An asparagine on one strand of the target, an SH3 domain-containing protein from Cyanophyceae, is the landmark of this site. Its amide can both give and accept hydrogen bonds, and side chains from separate helices of a 67-residue minibinder converge on it. All structures and outcomes here are computed rather than measured, so real binding may differ.

Target sequence: MSRTSILRLLILTGLGISVFSNQARADIYDATVICTVRGLQQGQLALRPQPNGRPFAGLNNGNVVQAFAGTLDENNLVWDEVKVIKGPNSQVTGRVGYVNSKYLSCKWYDEQGNLIKEDP

Starting binder: QRDRGSPYLSREEAEMAAAVLNGEIPDEVSTAEPLRELFERARRAGSLTESQAETFARIIEEVARRE

Structure prediction before any mutation:
Amino acid sequence: MSRTSILRLLILTGLGISVFSNQARADIYDATVICTVRGLQQGQLALRPQPNGRPFAGLNNGNVVQAFAGTLDENNLVWDEVKVIKGPNSQVTGRVGYVNSKYLSCKWYDEQGNLIKEDP
Amino acid sequence: QRDRGSPYLSREEAEMAAAVLNGEIPDEVSTAEPLRELFERARRAGSLTESQAETFARIIEEVARRE
């Protein structure tokens, strides 16, 4: 039941991507996703051990992270699991945690390093 | 391949699930099956509250009726 539905979703999503785009854009799920923090009006983007968890670090506009996975909280907000690539200092760079997806502007790269998708 | 993967949704899957829950389903999603499979993955990942799961299931039924 559930396994069959999951397999159908993955197959249909893959076919849809392949039909709509050229081969260089076929596999968004396996992309390397590099994001820049942007849009903060005050303060820092909180880096948390889980969605809505207590912050353990902060990121500034212009800091860079790699995003690995997304999840939803109960308010339908998307959180990204990230590793800090360029943080505000060496103690934050390399840390892993969750950030609110709203403040990330991301670029997707295929395994050859070609840009295949980007946020506006 | 991905059904053997992480207990978490991909960012793209999470964004689609959020869009569905907010009633913002992309036009290219014309049948219920992709949404049903996303729903099952999101449930397995533990990414949905009970209320969100009920809402998602209701939306899937609505899309299925319009196929």
């Amino acid at each position: 039941m559930s396994r069959t539905s999951i397999l159908r979703l993955l197959i249909l999503t893959g076919l849809g991507i392949s039909v709509f785009s050229n081969q260089a854009r076929a596999d968004i799920y396996d992309a390397t996703v590099i994001c820049t923090v942007r849009g903060l009006q005050q303060g820092q983007l909180a880096l948390r051990p889980q969605p809505n968890g207590r912050p353990f670090a902060g990121l500034n506009n212009g800091n860079v992270v790699q995003a690995f996975a997304g999840t939803l909280d109960e308010n339908n907000l998307v959180w990204d699991e990230v590793k800090v690539i360029k943080g505000p200092n060496s103690q934050v760079t390399g840390r892993v945690g969750y950030v609110n997806s709203k403040y990330l502007s991301c670029k997707w790269y295929d395994e050859q390093g070609n840009l295949i998708k980007e946020d506006p | 391949q991905r059904d053997r993967g992480s207990p978490y949704l991909s960012r793209e899957e999470a964004e689609m699930a959020a869009a569905v829950l907010n009633g913002e389903i992309p036009d290219e999603v014309s049948t219920a099956e992709p949404l049903r499979e996303l729903f099952e993955r999101a449930r397995r990942a533990g990414s949905l509250t009970e209320s969100q799961a009920e809402t998602f299931a209701r939306i899937i039924e609505e899309v299925a009726r319009r196929e």

That asparagine is the target's Asn76. In the starting model, binder Asn22 and Gln52 hydrogen-bond to it, and Leu21 rests against it. Along the binder's first helix, Arg11 forms salt bridges with target Asp80 and Asp119, while Ala14 and Glu15 lie against target Val78. In the preceding loop, binder Leu9 pairs its backbone with that of target Gly70. Each round alters the baseline, the best design so far, and is judged against it.

## Round 1: D3I

The predicted effect of D3I is negative, and the starting design remains the baseline. Asp3, in the binder's opening loop, has no stable contact with the target, yet with isoleucine there the binder cannot be placed reliably. The contacts do not explain this result.

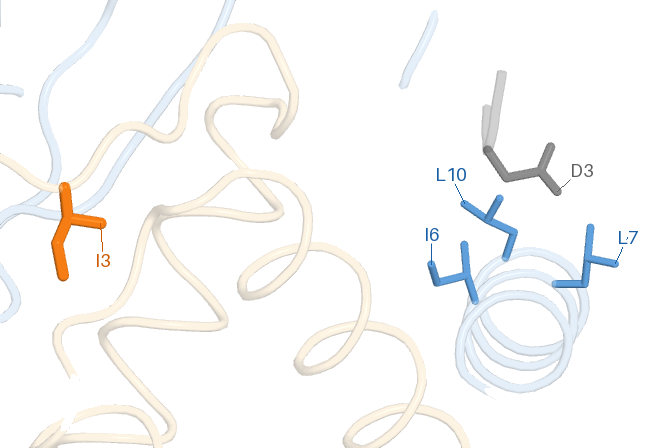
D3I is laid onto the earlier pose, with the old side chain in gray, the new one in orange and target Ile6, Leu7 and Leu10 in blue. Dashes in these pictures mark polar contacts in a single prediction; some don't hold up in repeat predictions, and the text doesn't count them.

## Round 2: E15L

With E15L the modelled interface improves, and this variant becomes the baseline. Both glutamate and leucine sit against target Val78 from the first helix, although the binder's placement changes. Valine offers a carboxylate nothing in return for lost water, so leucine is probably the better partner for this nonpolar spot.

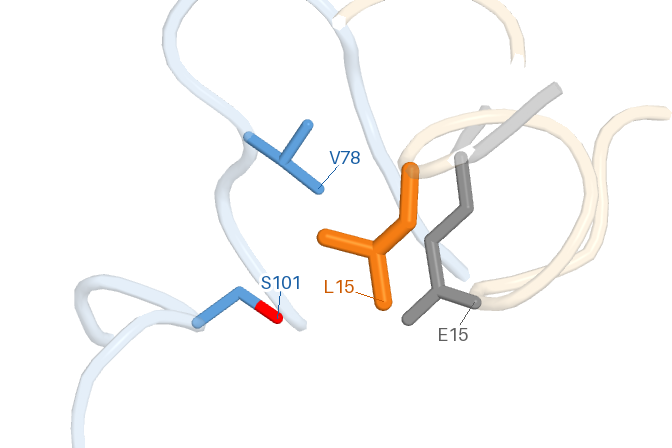
E15L is shown with target Val78 and Ser101.

## Round 3: S10N

S10N is predicted to be harmless but brings no gain, so it is not kept. In the loop before the first helix, binder Ser10 lies against target Tyr29, whereas asparagine meets Ile28. One polar side chain replaces another, apparently trading contacts of similar worth.

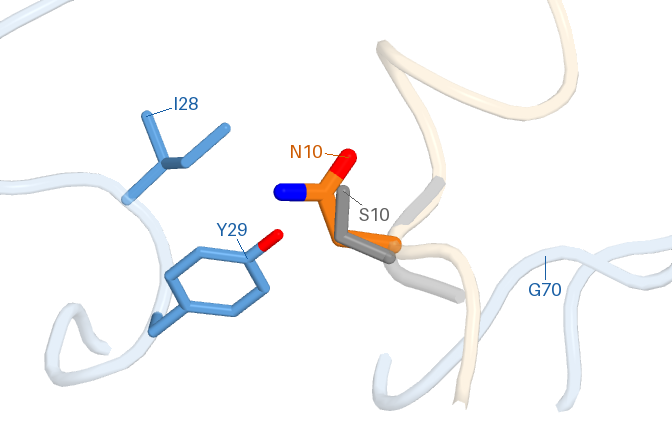
S10N appears beside target Ile28, Tyr29 and Gly70.

## Round 4: S10T

For S10T the predicted effect is neutral, and the baseline stands. The contact again moves from target Tyr29 to Ile28, this time with a shift of the binder. Threonine keeps the hydroxyl and adds only a methyl group, perhaps too little to matter against these large side chains.

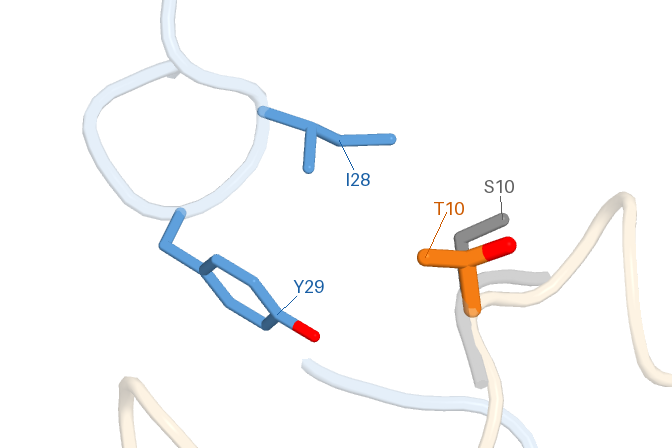
S10T is drawn with target Ile28 and Tyr29.

## Round 5: R11W

R11W is predicted to be very harmful and is discarded. In the baseline, binder Arg11 pairs its charge with target Asp80 and Asp119, lies against Cys106, and hydrogen-bonds to Ser101 and to the backbones of Ser101 and Leu104. With tryptophan, no dependable arrangement of the complex emerges. A rigid, neutral indole probably cannot replace a flexible cation that donates hydrogen bonds in several directions.

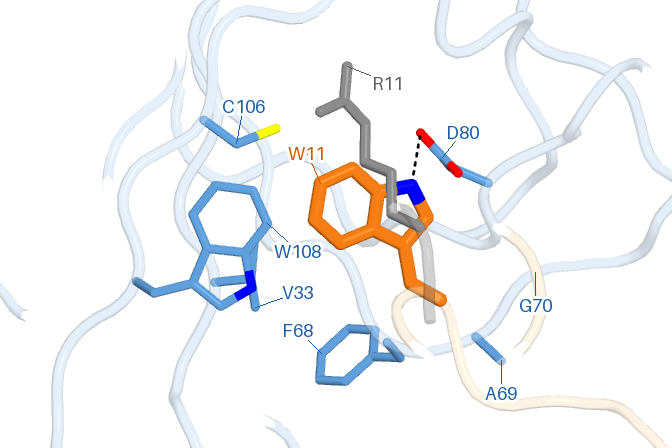
R11W is shown among target residues including Asp80, Cys106 and Trp108.

## Round 6: E12K

The modelled interface deteriorates with E12K, so glutamate stays. Binder Glu12, on the first helix, rests on target Ile28, while the lysine only grazes target Lys117. Bringing a positive charge toward another lysine is a plausible cost, as is giving up the packing.

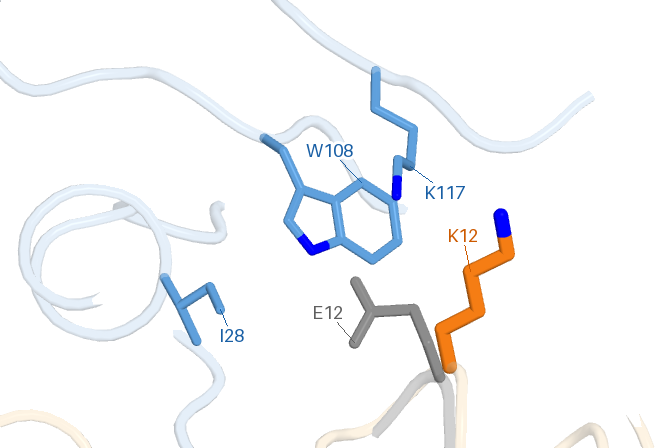
E12K appears with target Ile28, Trp108 and Lys117.

## Round 7: S10T and S47A

Together, S10T and S47A are predicted to be harmless, with no advantage, and the baseline is unchanged. The binder shifts, but Thr10 lies against target Tyr29 just as serine does. At binder loop position 47, alanine and serine alike only brush target Leu72. Similar contacts fit the similar outcome.

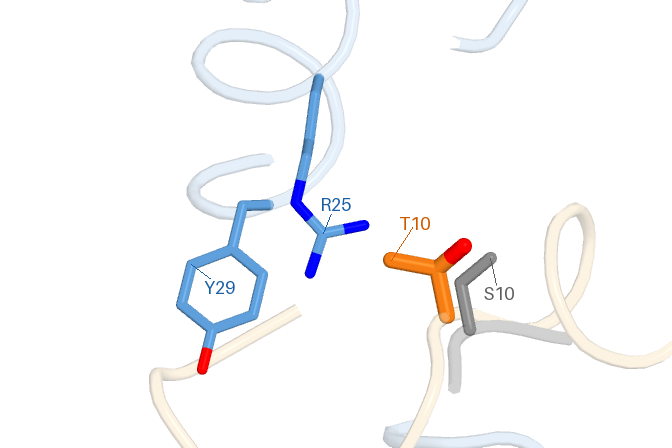
S10T is shown next to target Arg25 and Tyr29.

## Round 8: A18W and Q52H

The predicted effect of A18W with Q52H is strongly negative, and neither is kept. Binder Ala18, on the first helix, sits just within reach of target Leu72, Asn76 and Val78. Binder Gln52, on the third, hydrogen-bonds to target Asn76 and the Asp73 backbone while leaning on Glu74.

The variant has no reliable placement. Tryptophan may crowd the space around alanine, or histidine may miss glutamine's hydrogen bonds, but this round cannot separate the two.

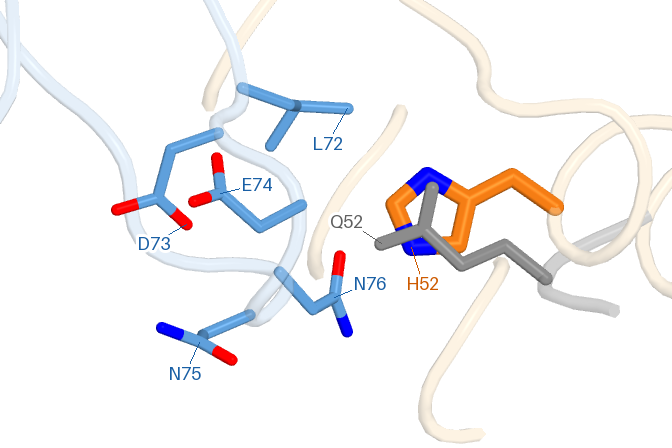
Q52H is drawn with the target segment from Leu72 to Asn76.

## Round 9: E12W

E12W leaves the modelled interface about as good as before and is not adopted. Tryptophan exchanges glutamate's contact with target Ile28 for packing against target Leu10 and Lys117. As the binder moves, its Arg2 gains a hydrogen bond to the target's Phe68 backbone, and its Leu9 regains the backbone pairing with Gly70. New contacts need not add up to a better design. Position 12 seems to tolerate bulk and to manage without a negative charge.

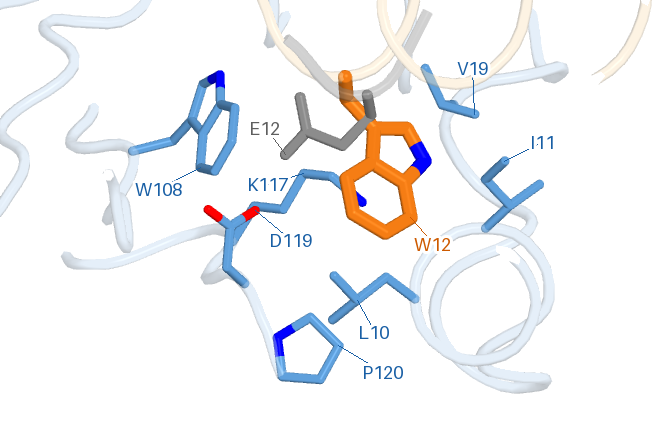
E12W is shown with the old binder laid onto the new pose, near target residues including Leu10, Trp108 and Lys117.

## Round 10: N22H

N22H is predicted to be harmful, and asparagine is retained. Binder Asn22, on the first helix, hydrogen-bonds to target Asn76. Histidine still touches that residue, but the bond is gone and the binder shifts. The ring probably cannot present its polar atoms where the amide does.

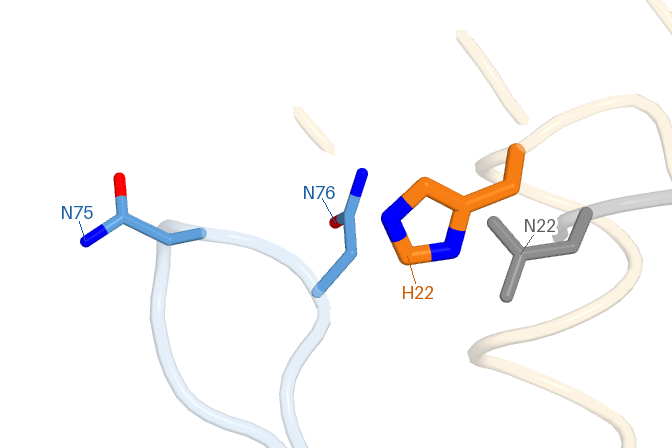
N22H appears beside target Asn75 and Asn76.

## Round 11: L9Y

With L9Y the modelled interface deteriorates sharply, so the baseline holds. In that baseline, the binder's loop residue Leu9 makes only light contact with target Ala69 and Gly70, yet tyrosine leaves the binder's position uncertain. Such slight contacts do not account for so large a loss. The bigger ring might disturb the loop leading into the first helix.

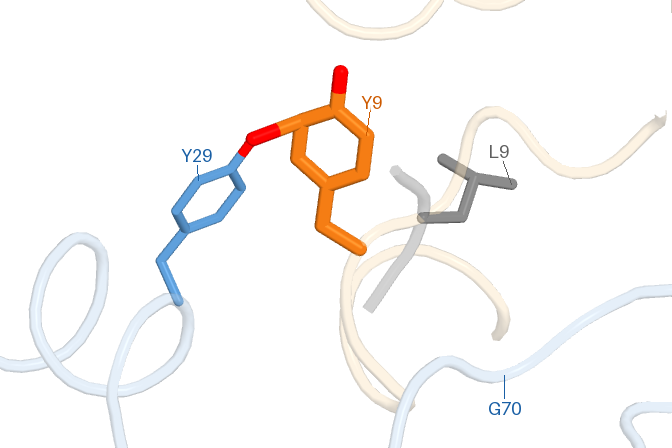
L9Y is drawn with target Tyr29 and Gly70.

## Round 12: S10L

S10L is predicted to be helpful and joins E15L in the baseline. Where serine meets target Tyr29, leucine spreads across Arg25, Ile28 and Tyr29. The binder resettles, with its Tyr8 against target Ala69, its Glu12 against target Leu15, and its Leu9 backbone bonded to Gly70. Since asparagine and threonine bring no gain here, the benefit likely comes from a larger nonpolar side chain covering this helical patch of the target.

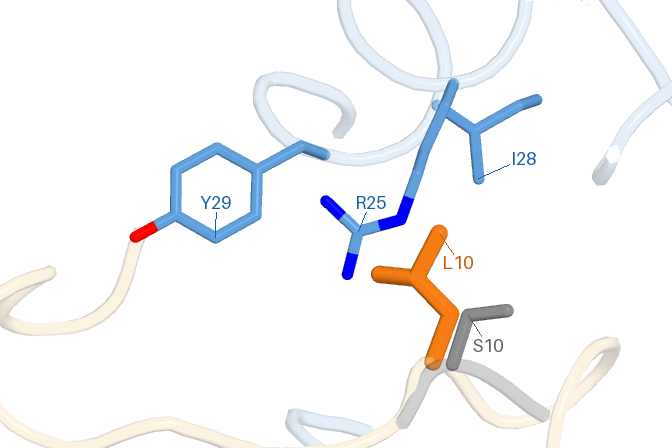
S10L is shown with target Arg25, Ile28 and Tyr29, the old binder laid onto the new pose.

## Round 13: S6E and S47A

The predicted effect of S6E with S47A is positive, and both are carried forward. Binder loop position 6 has no persistent target contact as either serine or glutamate. Ser47 skims target Leu72, and alanine skims Thr71 as well.

Elsewhere, binder Arg11, Ala14 and Ala17 gain packing against target Trp108, Thr71 and Leu72, respectively. Binder Glu12, Ala14 and Pro26 lose it against target Leu15, Val78 and Leu12. The substituted residues' own contacts explain little. S47A gave no gain alongside S10T, but that was on another baseline, so neither substitution can claim the credit.

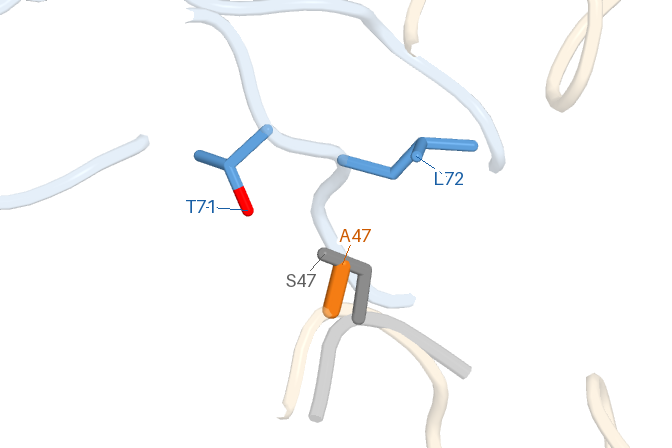
S47A appears with target Thr71 and Leu72.

## Round 14: A18L and L21H

Combining A18L and L21H is predicted to be very harmful, and both are dropped. In the baseline, binder Ala18 lightly touches target Leu72, Asn76 and Val78, while Leu21, a helical turn away, rests against Asn76. The variant cannot be positioned with confidence. As in round 8, a larger residue at 18 may crowd the target, though replacing Leu21 with a polar ring could equally be responsible.

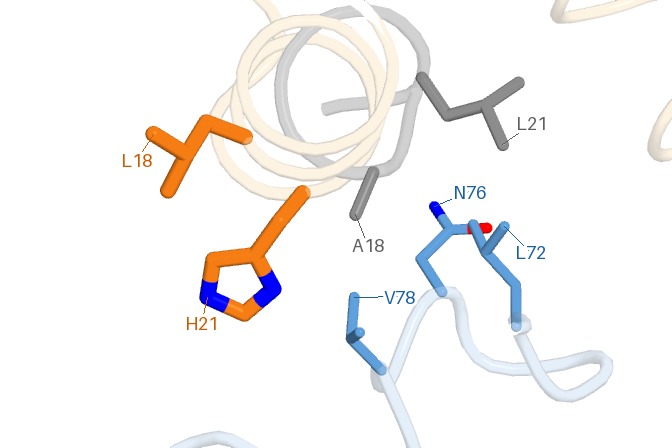
L21H and A18L are laid onto the earlier pose beside target Leu72, Asn76 and Val78.

## Round 15: L9T and L21V

Under L9T and L21V the modelled interface deteriorates greatly, so both leucines stay. Binder Leu9 pairs with the backbone of target Gly70 and Leu21 contacts target Asn76, but the variant finds no convincing fit. Both new side chains are shorter and branch close to the backbone. That could alter the loop at 9 or weaken the helix and its packing at 21, and the share of each is unknown.

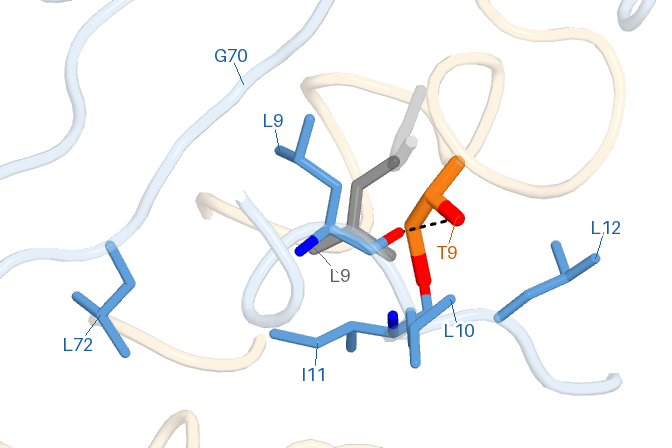
L9T is shown with target Leu9, Leu10, Ile11, Leu12, Gly70 and Leu72.

## Round 16: Q52V

Q52V has a strongly negative predicted effect and is set aside. Glutamine reaches from the binder's third helix to lie against target Glu74 and hydrogen-bond to Asn76 and the Asp73 backbone. With valine, whose short side chain forms no hydrogen bonds, the complex becomes uncertain. This substitution isolates position 52 and suggests that glutamine's reach and amide matter, a reading also consistent with round 8.

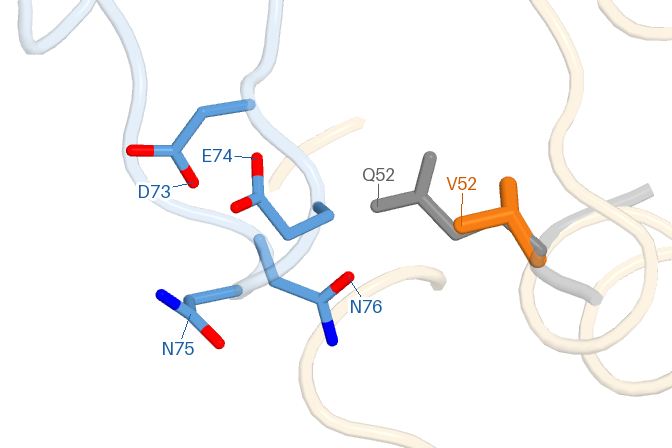
Q52V is laid onto the earlier pose with target Asp73, Glu74, Asn75 and Asn76.

## Round 17: E12K and V63A

E12K with V63A is predicted to be very harmful, leaving the baseline as it is. Binder Glu12 now lies against target Val19, Trp108 and Lys117, and lysine puts its own positive charge close to Lys117. Position 63, on the binder's third helix, has no lasting target contact before or after.

The binder shifts: its Tyr8 loses a backbone hydrogen bond with target Arg25 and packing against Tyr29, and its Arg11 leaves Trp108. Charge repulsion would agree with round 6, but V63A may add a cost within the binder's own fold.

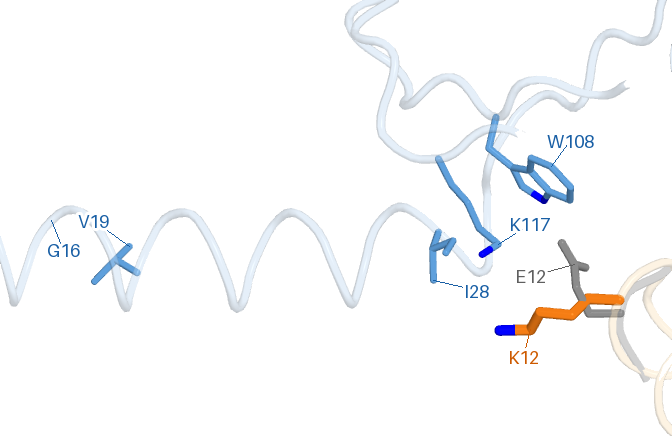
E12K is drawn with target Gly16, Val19, Ile28, Trp108 and Lys117.

## The best design and what the target favors

The best design of the series is that of round 13. It carries S6E, S10L, E15L and S47A, ranks far above the start and has a confidently predicted interface.

Final binder: QRDRGEPYLLREEALMAAAVLNGEIPDEVSTAEPLRELFERARRAGALTESQAETFARIIEEVARRE

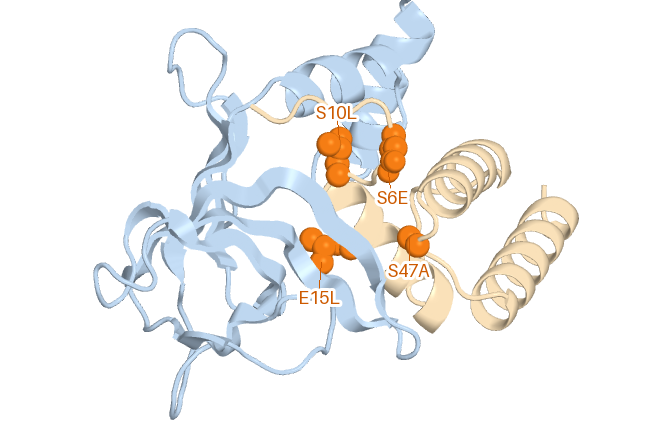
The whole final complex shows the target in pale blue, the binder in pale orange and the side chains that differ from the start as orange spheres.

The predictions favor a binder with precise polar anchors. Arginine at binder position 11 suits the acidic site formed by target Asp80 and Asp119. Amides at positions 22 and 52 suit target Asn76 and the nearby backbone. Alongside these anchors, leucine is favored at 15, against target Val78, and at 10, across target Arg25, Ile28 and Tyr29. The final model also places binder Met16, Pro34 and Leu38 around target Phe20, although no round tests them.

The predictions also favor keeping binder Leu9 and, on the weaker evidence of paired substitutions, a small Ala18 and a nonpolar Leu21. Glu6 and Ala47 are supported only as a pair. Position 12 accepts glutamate or tryptophan. What the predictions disfavor is lysine at 12 near target Lys117, tyrosine at 9, and replacements at 11, 22 or 52 that give up the anchors' hydrogen bonds or salt bridges.